# Mutational analysis of a nanobody designed against the protease Prp

The target is the ribosomal processing cysteine protease Prp, which trims a ribosomal protein in certain bacteria. The site centers on two neighboring loops, and the binder is a 113-residue nanobody. All structures and binding outcomes are computed, and none has been measured.

Target sequence: MIRAVFGRDRVTVMGHAGYAPKGQDIVCAAASALVFALIGSLRQEENLREVVIRPGYVTAAAKGPCRAELELVRCGLAQLAAQYPQCVEVEGNCR

Starting nanobody: QVQLVESGGGLVQPGRSLRLSCAASGYTVSLGRTAWYRQAPGKQRELVASIYPNGGTEYADSVKGRFTISRDNGKNTVYLQMNSLKPEDTAVYYCNVYSPDYWGQGTQVTVSS

Structure prediction before any mutation:
């Protein structure tokens, strides 16, 4: 299961979806794309304070305002969680 | 709360077959990864087979062609069909549904003359 935890200025994404074998897991691919888009957007805006990337773990934290970007990513992950129960879980909010 | 109950282990002669069962509660086997692991005395626990929500399967090289993982969604149960059993297959077999979160108590498989 992927577990995504949202805060006001950050998100942490842990685990693996376990939807399909390695190289076939479209749920992991979709979740990764959302997180990479967030990191890329924050970096382009010079708003990235912290990023940690390791196997099965990603944290990204902003320097300043980022609610719109975090809400976009949270909405996408929440849609994945609804479509693939027991593969994705979303906790917290961006307030 | 997740519970996993393994059954179907026993003592069998080489070349025979066994079918292990993993009955799940608090977890839907069709919606997540389920795996069989085994641990022989003095060895590390090793992955034997996995089944995924999309129906994909994976096997350890040592069991390919002999073991088959499957599931019955109506019974919420995952199976391991073990054919052509060898003494090297002797181990405690464990069912796992979250790595490393939930494990069954295990079922003993002994392959001996």
């Amino acid at each position: 299961m992927i577990r995504a935890v949202f805060g006001r200025d950050r998100v942490t994404v842990m685990g693996h979806a376990g939807y399909a074998p390695k190289g076939q897991d479209i749920v992991c691919a979709a979740a990764s794309a959302l997180v990479f888009a967030l990191i890329g957007s924050l970096r382009q805006e010079e708003n990235l304070r912290e990023v940690v990337i390791r196997p099965g773990y990603v944290t990204a934290a902003a320097k300043g305002p980022c609610r719109a970007e975090l809400e976009l990513v949270r909405c996408g992950l929440a849609q994945l969680a609804a479509q693939y129960p027991q593969c994705v879980e979303v906790e917290g909010n961006c307030r | 709360q997740v519970q996993l109950v393994e059954s179907g282990g026993g003592l069998v002669q080489p070349g025979r077959s066994l079918r292990l069962s993993c009955a799940a509660s608090g977890y839907t086997v069709s919606l997540g990864r389920t795996a069989w692991y085994r641990q022989a005395p003095g060895k590390q626990r090793e992955l034997v087979a996995s089944i995924y929500p999309n129906g994909g399967t994976e096997y350890a090289d040592s069991v390919k062609g002999r073991f088959t993982i499957s599931r019955d969604n109506g019974k919420n149960t995952v199976y391991l069909q073990m054919n052509s059993l060898k003494p090297e297959d002797t181990a405690v077999y464990y069912c796992n549904v979250y790595s490393p979160d939930y494990w069954g108590q295990g079922t003993q498989v002994t392959v001996s003359s």

Numbering is sequential along each chain, with no antibody scheme. Initially, binder residues R33, Y52, P53, N54 and E58 meet the target's G18–P21 loop, while Y27, T28 and L31 meet its P85–Q86 segment. Each mutant is compared with the parent sequence, meaning the best design up to that point.

## 1. L31K

In this model, L31K appears to leave the binder worse at binding the target. The CDR1 leucine lies against target P85 and Q86. Lysine keeps contact with Q86 and hydrogen-bonds to it through the backbone, but gives up P85, a nonpolar contact that the new bond may not repay.

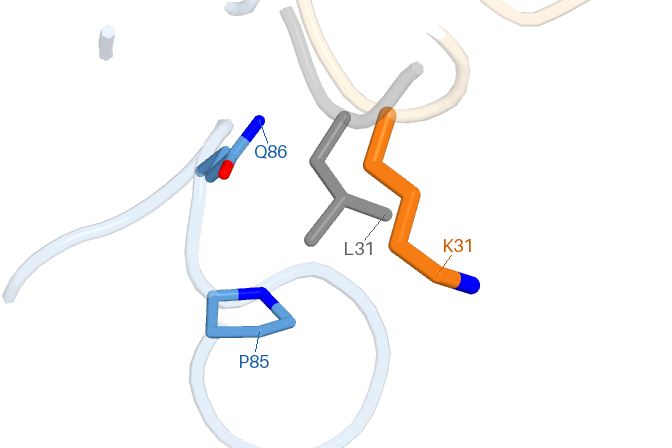
L31K beside target P85 and Q86, with the old side chain gray, the new one orange and target residues blue. In every panel, a dashed line is a polar contact in that particular model; the text counts only contacts that most of the models share.

## 2. L31Y, Y52F and T57V

The predicted effect of L31Y, Y52F and T57V together is negative. In the parent, L31 meets target P85 and Q86, Y52 covers G18–P21, and T57 only grazes P21. The mutant adds bulk at position 31 and removes two CDR2 hydroxyls. Its placement is uncertain, and no single mutation can be blamed.

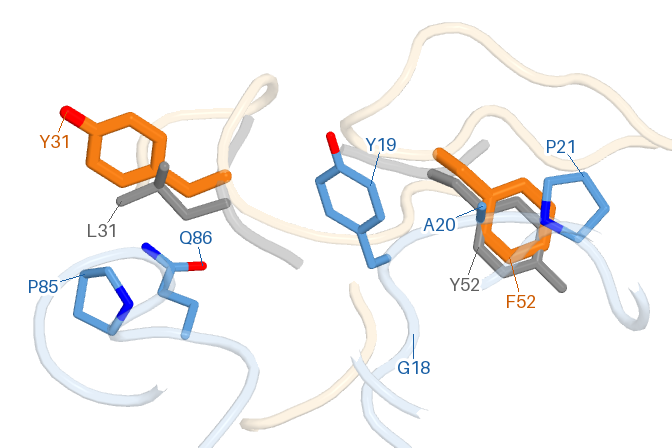
Y52F and L31Y with target G18–P21, P85 and Q86.

## 3. Y52L

With Y52L, the modelled complex seems much more loosely bound. The CDR2 tyrosine spans target G18, Y19, A20 and P21, whereas the leucine mutant finds no reliable position. A smaller, branched side chain probably cannot replace a flat ring along this loop.

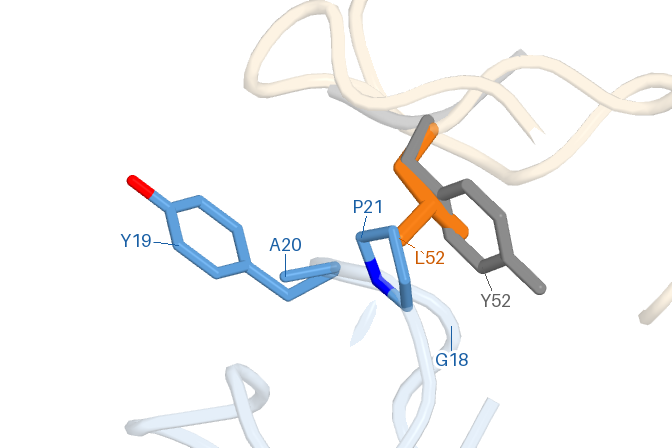
Y52L laid onto the parent pose, with target G18–P21.

## 4. L31I

L31I, applied to this binder, is predicted to yield a far looser binder. Leucine's contacts with target P85 and Q86 give way to an uncertain arrangement. Isoleucine is similarly hydrophobic but branches nearer the backbone, suggesting that shape matters here.

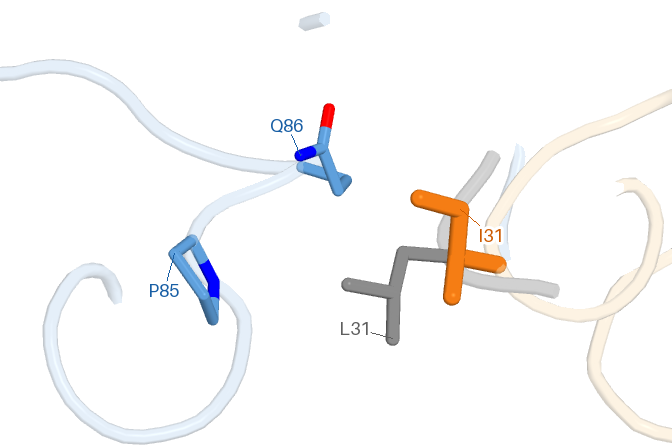
L31I beside target P85 and Q86.

## 5. P53L

In this model, P53L appears to weaken binding greatly. The CDR2 proline rests against target Y19, and the leucine mutant cannot be placed with confidence. Leucine is larger and frees the backbone, but the contacts do not reveal why it fares so poorly.

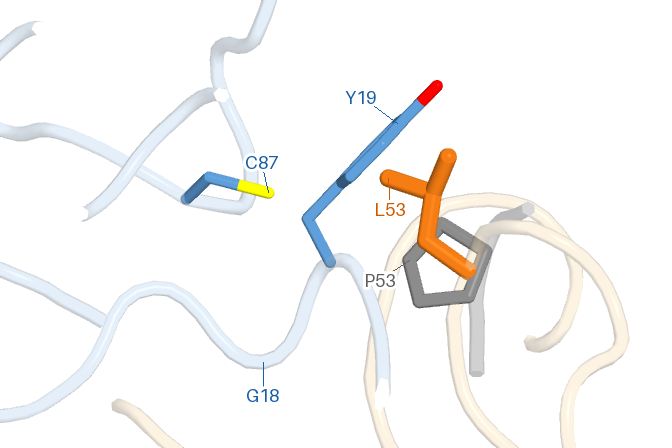
P53L with target G18, Y19 and C87.

## 6. L31P

The computed effect of L31P on binding is negative. Proline still touches target Q86 but no longer P85, and binder T28 loses its backbone hydrogen bond to Q86. The rigid ring may distort CDR1 enough to disturb this nearby contact.

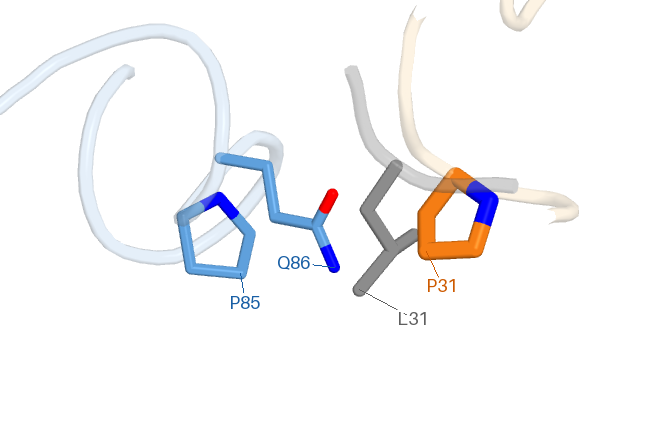
L31P beside target P85 and Q86.

## 7. S30R, L31I and S99P

With S30R, L31I and S99P, the predicted complex seems far more loosely bound, and its geometry is unresolved. Neither S30 in CDR1 nor S99 in CDR3 has a lasting target contact in the parent. L31I, which alters the residue facing target P85 and Q86, is very unfavorable alone and could account for the result.

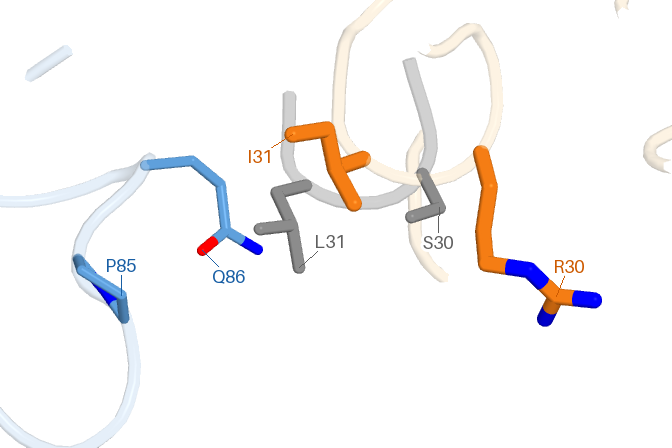
L31I and S30R with target P85 and Q86.

## 8. P53Q

P53Q is predicted to yield a binder roughly equivalent to the parent. Glutamine retains the contact with target Y19 and adds main-chain hydrogen bonds with G18 and Y19. Unlike proline, it has a backbone NH to donate, although greater flexibility may offset the benefit. The starting sequence remains the parent.

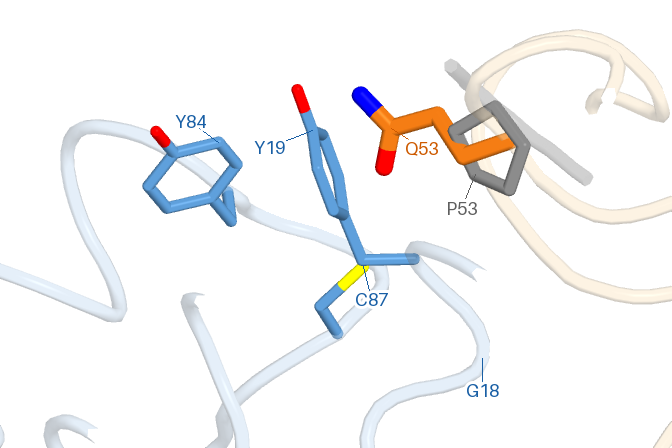
P53Q with target G18, Y19, Y84 and C87.

## 9. L31D

In this model, L31D appears to leave the binder much worse at binding, with no dependable pose. Aspartate is short and charged, and is presumably a poor substitute for leucine against target P85 and Q86.

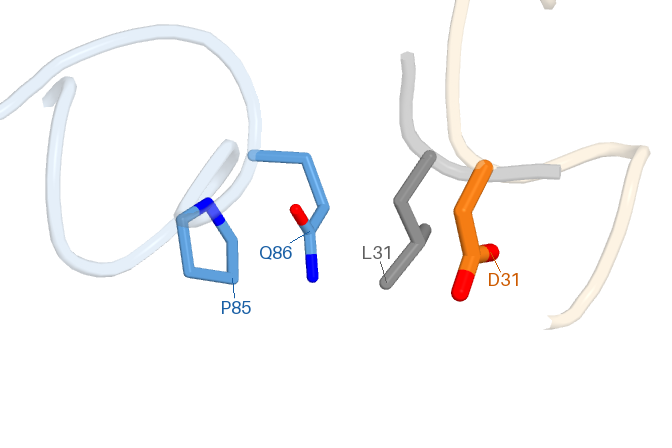
L31D beside target P85 and Q86.

## 10. G32N, G56F and E58V

The predicted effect of G32N, G56F and E58V is strongly negative. In the parent, G32 brushes target G18 and Q86, G56 brushes P21, and E58 rests against P21. The mutant has no well-defined placement. Side chains added at the glycines could crowd the interface or strain the loops, but the three effects cannot be separated.

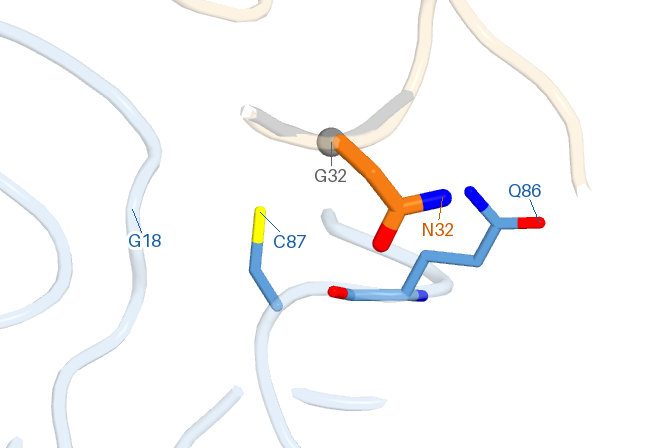
G32N laid onto the parent pose, with target G18, Q86 and C87.

## 11. E58M

With E58M, the modelled complex seems much looser, and its arrangement is uncertain. The CDR2 glutamate contacts target P21, next to K22. Methionine has similar reach but no charge, so a lost electrostatic attraction is plausible, although the parent shows no salt bridge here.

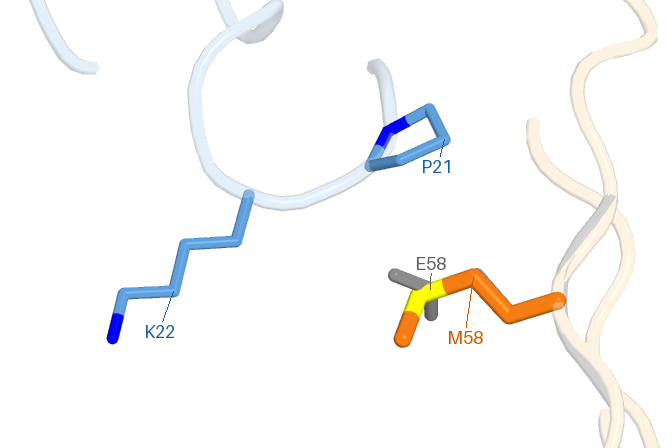
E58M laid onto the parent pose, with target P21 and K22.

## 12. N54W

N54W is expected to yield a far looser binder. The CDR2 asparagine lies against target Y19 and A20 and shares a main-chain hydrogen bond with Y19. The tryptophan mutant settles into no clear position, perhaps because its ring is too large for so close an approach.

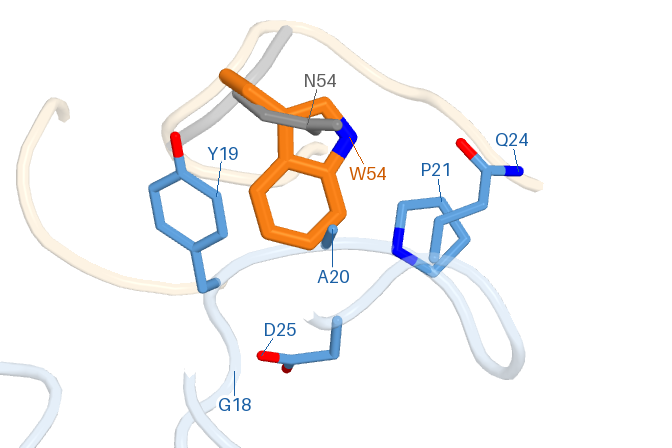
N54W laid onto the parent pose, with target G18–P21, Q24 and D25.

## 13. Y27F, L31K and N54T

In this model, Y27F, L31K and N54T together appear to improve binding. F27 keeps the tyrosine's contact with target Q86, and T54 preserves the asparagine's interactions with Y19 and A20. K31 trades leucine's packing against P85 and Q86 for a backbone hydrogen bond to Q86.

Because L31K alone is unfavorable, the gain presumably involves one or both of the other mutations, though the contacts do not explain it. This triple mutant becomes the parent sequence.

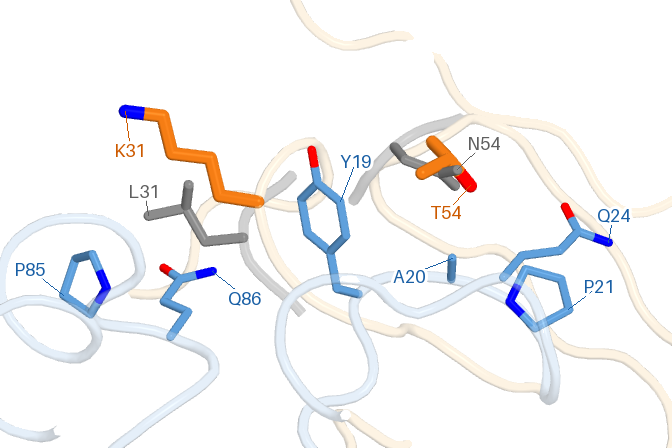
N54T and L31K with target Y19–P21, Q24, P85 and Q86.

## 14. Y52N

The computed effect of Y52N on binding is strongly negative. Tyrosine's broad contact with target G18–P21 is replaced by an unreliable pose. As with leucine, a smaller side chain probably covers too little of the loop.

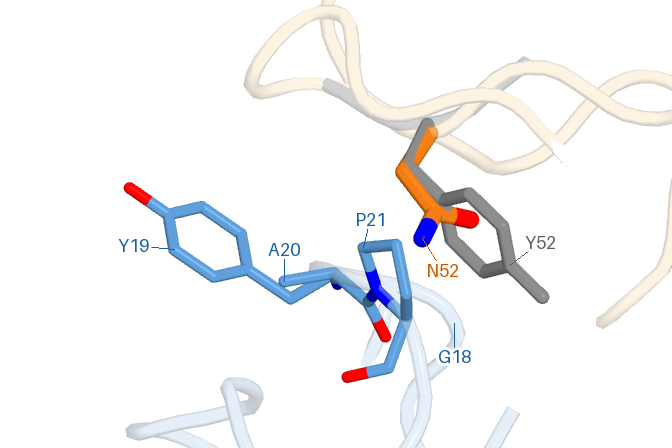
Y52N laid onto the parent pose, with target G18–P21.

## 15. P100K

With P100K, the predicted complex seems more tightly bound. The CDR3 proline only skims target M1, and the lysine makes no persistent contact. Instead, binder Y98 now lies against target M1 and Q86, suggesting that removing the proline lets CDR3 bring this ring to the surface. P100K is carried forward.

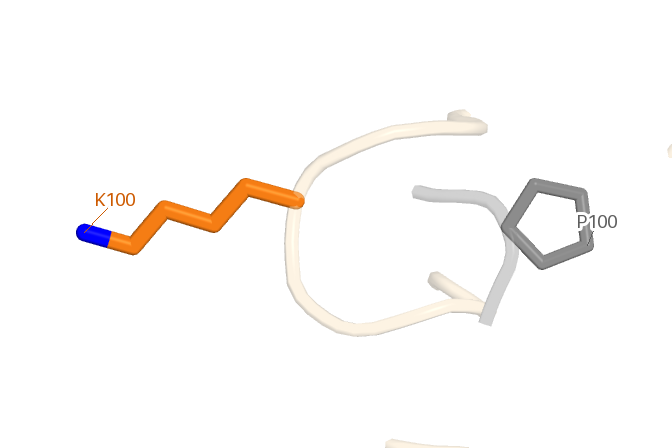
P100K with the earlier binder laid onto the mutant pose, and no target residue close enough to be drawn.

## 16. P53Y

P53Y is predicted to yield a tighter binder. Tyrosine keeps proline's contact with target Y19, reaches Y84, and forms main-chain hydrogen bonds with G18 and Y19. Binder T54 gains a hydrogen bond to the Y19 backbone, while binder R33 loses a main-chain bond with G18.

Glutamine makes the same main-chain bonds at position 53 without a gain, and leucine is very unfavorable, so the aromatic ring's reach to Y84 may be what matters. Those mutants had a different parent, however. P53Y joins the parent sequence.

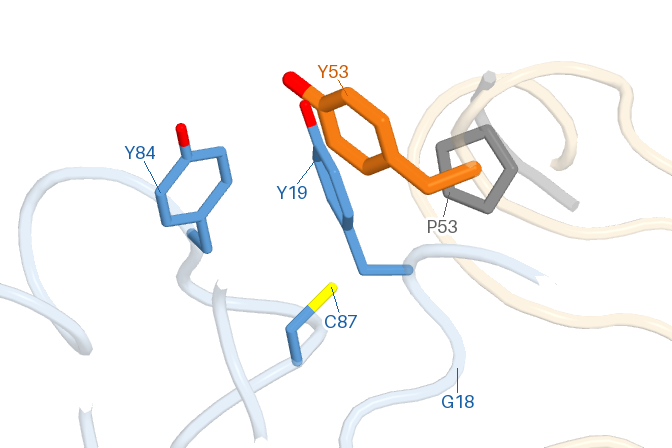
P53Y with target G18, Y19, Y84 and C87.

## 17. Y52W, T54N and E58Q

In this model, Y52W, T54N and E58Q together appear to leave the binder far worse at binding. W52 still covers target G18–P21 and adds a hydrogen bond to the A20 backbone, and binder Y53 gains contact with C87. However, N54 lacks threonine's additional bond to the Y19 backbone, Q58 loses hold of P21, and binder Y98 leaves Q86. These losses may outweigh the gains, but no one mutation is isolated.

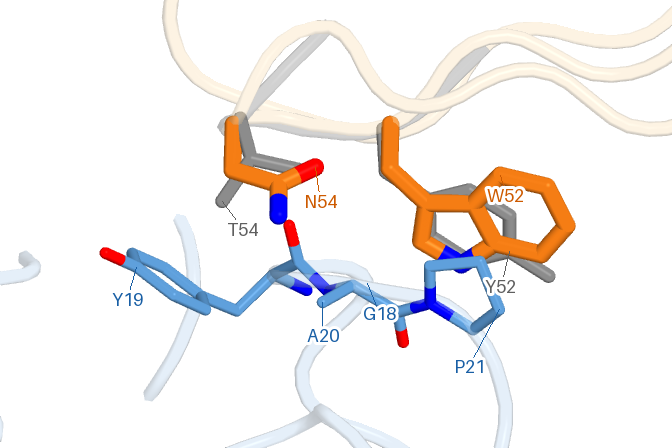
Y52W and T54N with target G18–P21.

## 18. T54Y

The predicted effect of T54Y on binding is strongly negative. Threonine fits against target Y19 and A20 and hydrogen-bonds to the Y19 backbone, whereas the tyrosine mutant cannot be reliably positioned. Together with N54W, this suggests that there is little room for a ring here.

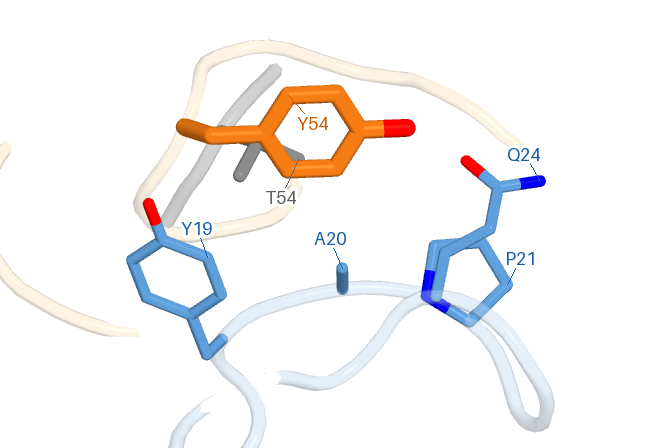
T54Y with target Y19–P21 and Q24.

## Final design and what the predictions favor

The best design is mutant 16, which carries Y27F, L31K, P53Y, N54T and P100K. It is predicted to bind far better than the starting nanobody, and its interface is modelled with confidence.

Final sequence: QVQLVESGGGLVQPGRSLRLSCAASGFTVSKGRTAWYRQAPGKQRELVASIYYTGGTEYADSVKGRFTISRDNGKNTVYLQMNSLKPEDTAVYYCNVYSKDYWGQGTQVTVSS

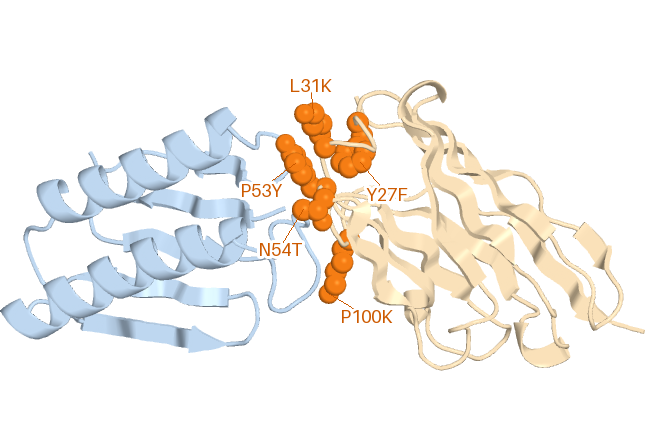
The final complex, with the target pale blue, the binder pale orange and side chains that differ from the start as orange spheres.

The predictions favor a CDR2 that lies closely along the target's G18–P21 loop and hydrogen-bonds to its backbone. This is best achieved with tyrosine at binder position 52, tyrosine at 53 to reach target Y19 and Y84, and a small polar residue such as threonine at 54. Binder E58 against P21 and R33 against G18 complete this patch.

Target Q86 is the second anchor, held by the rings of binder F27 and Y98 and by backbone hydrogen bonds from T28 and K31. Lysine at 31 is favored only in combination with Y27F and N54T. Lysine in place of proline at 100 seems to help indirectly, by letting Y98 reach target M1 and Q86.

The predictions argue against smaller side chains at 52, leucine at 53, large rings at 54, methionine at 58, and isoleucine, proline or aspartate at 31. An added hydrogen bond does not by itself ensure a predicted gain, especially when existing packing is lost.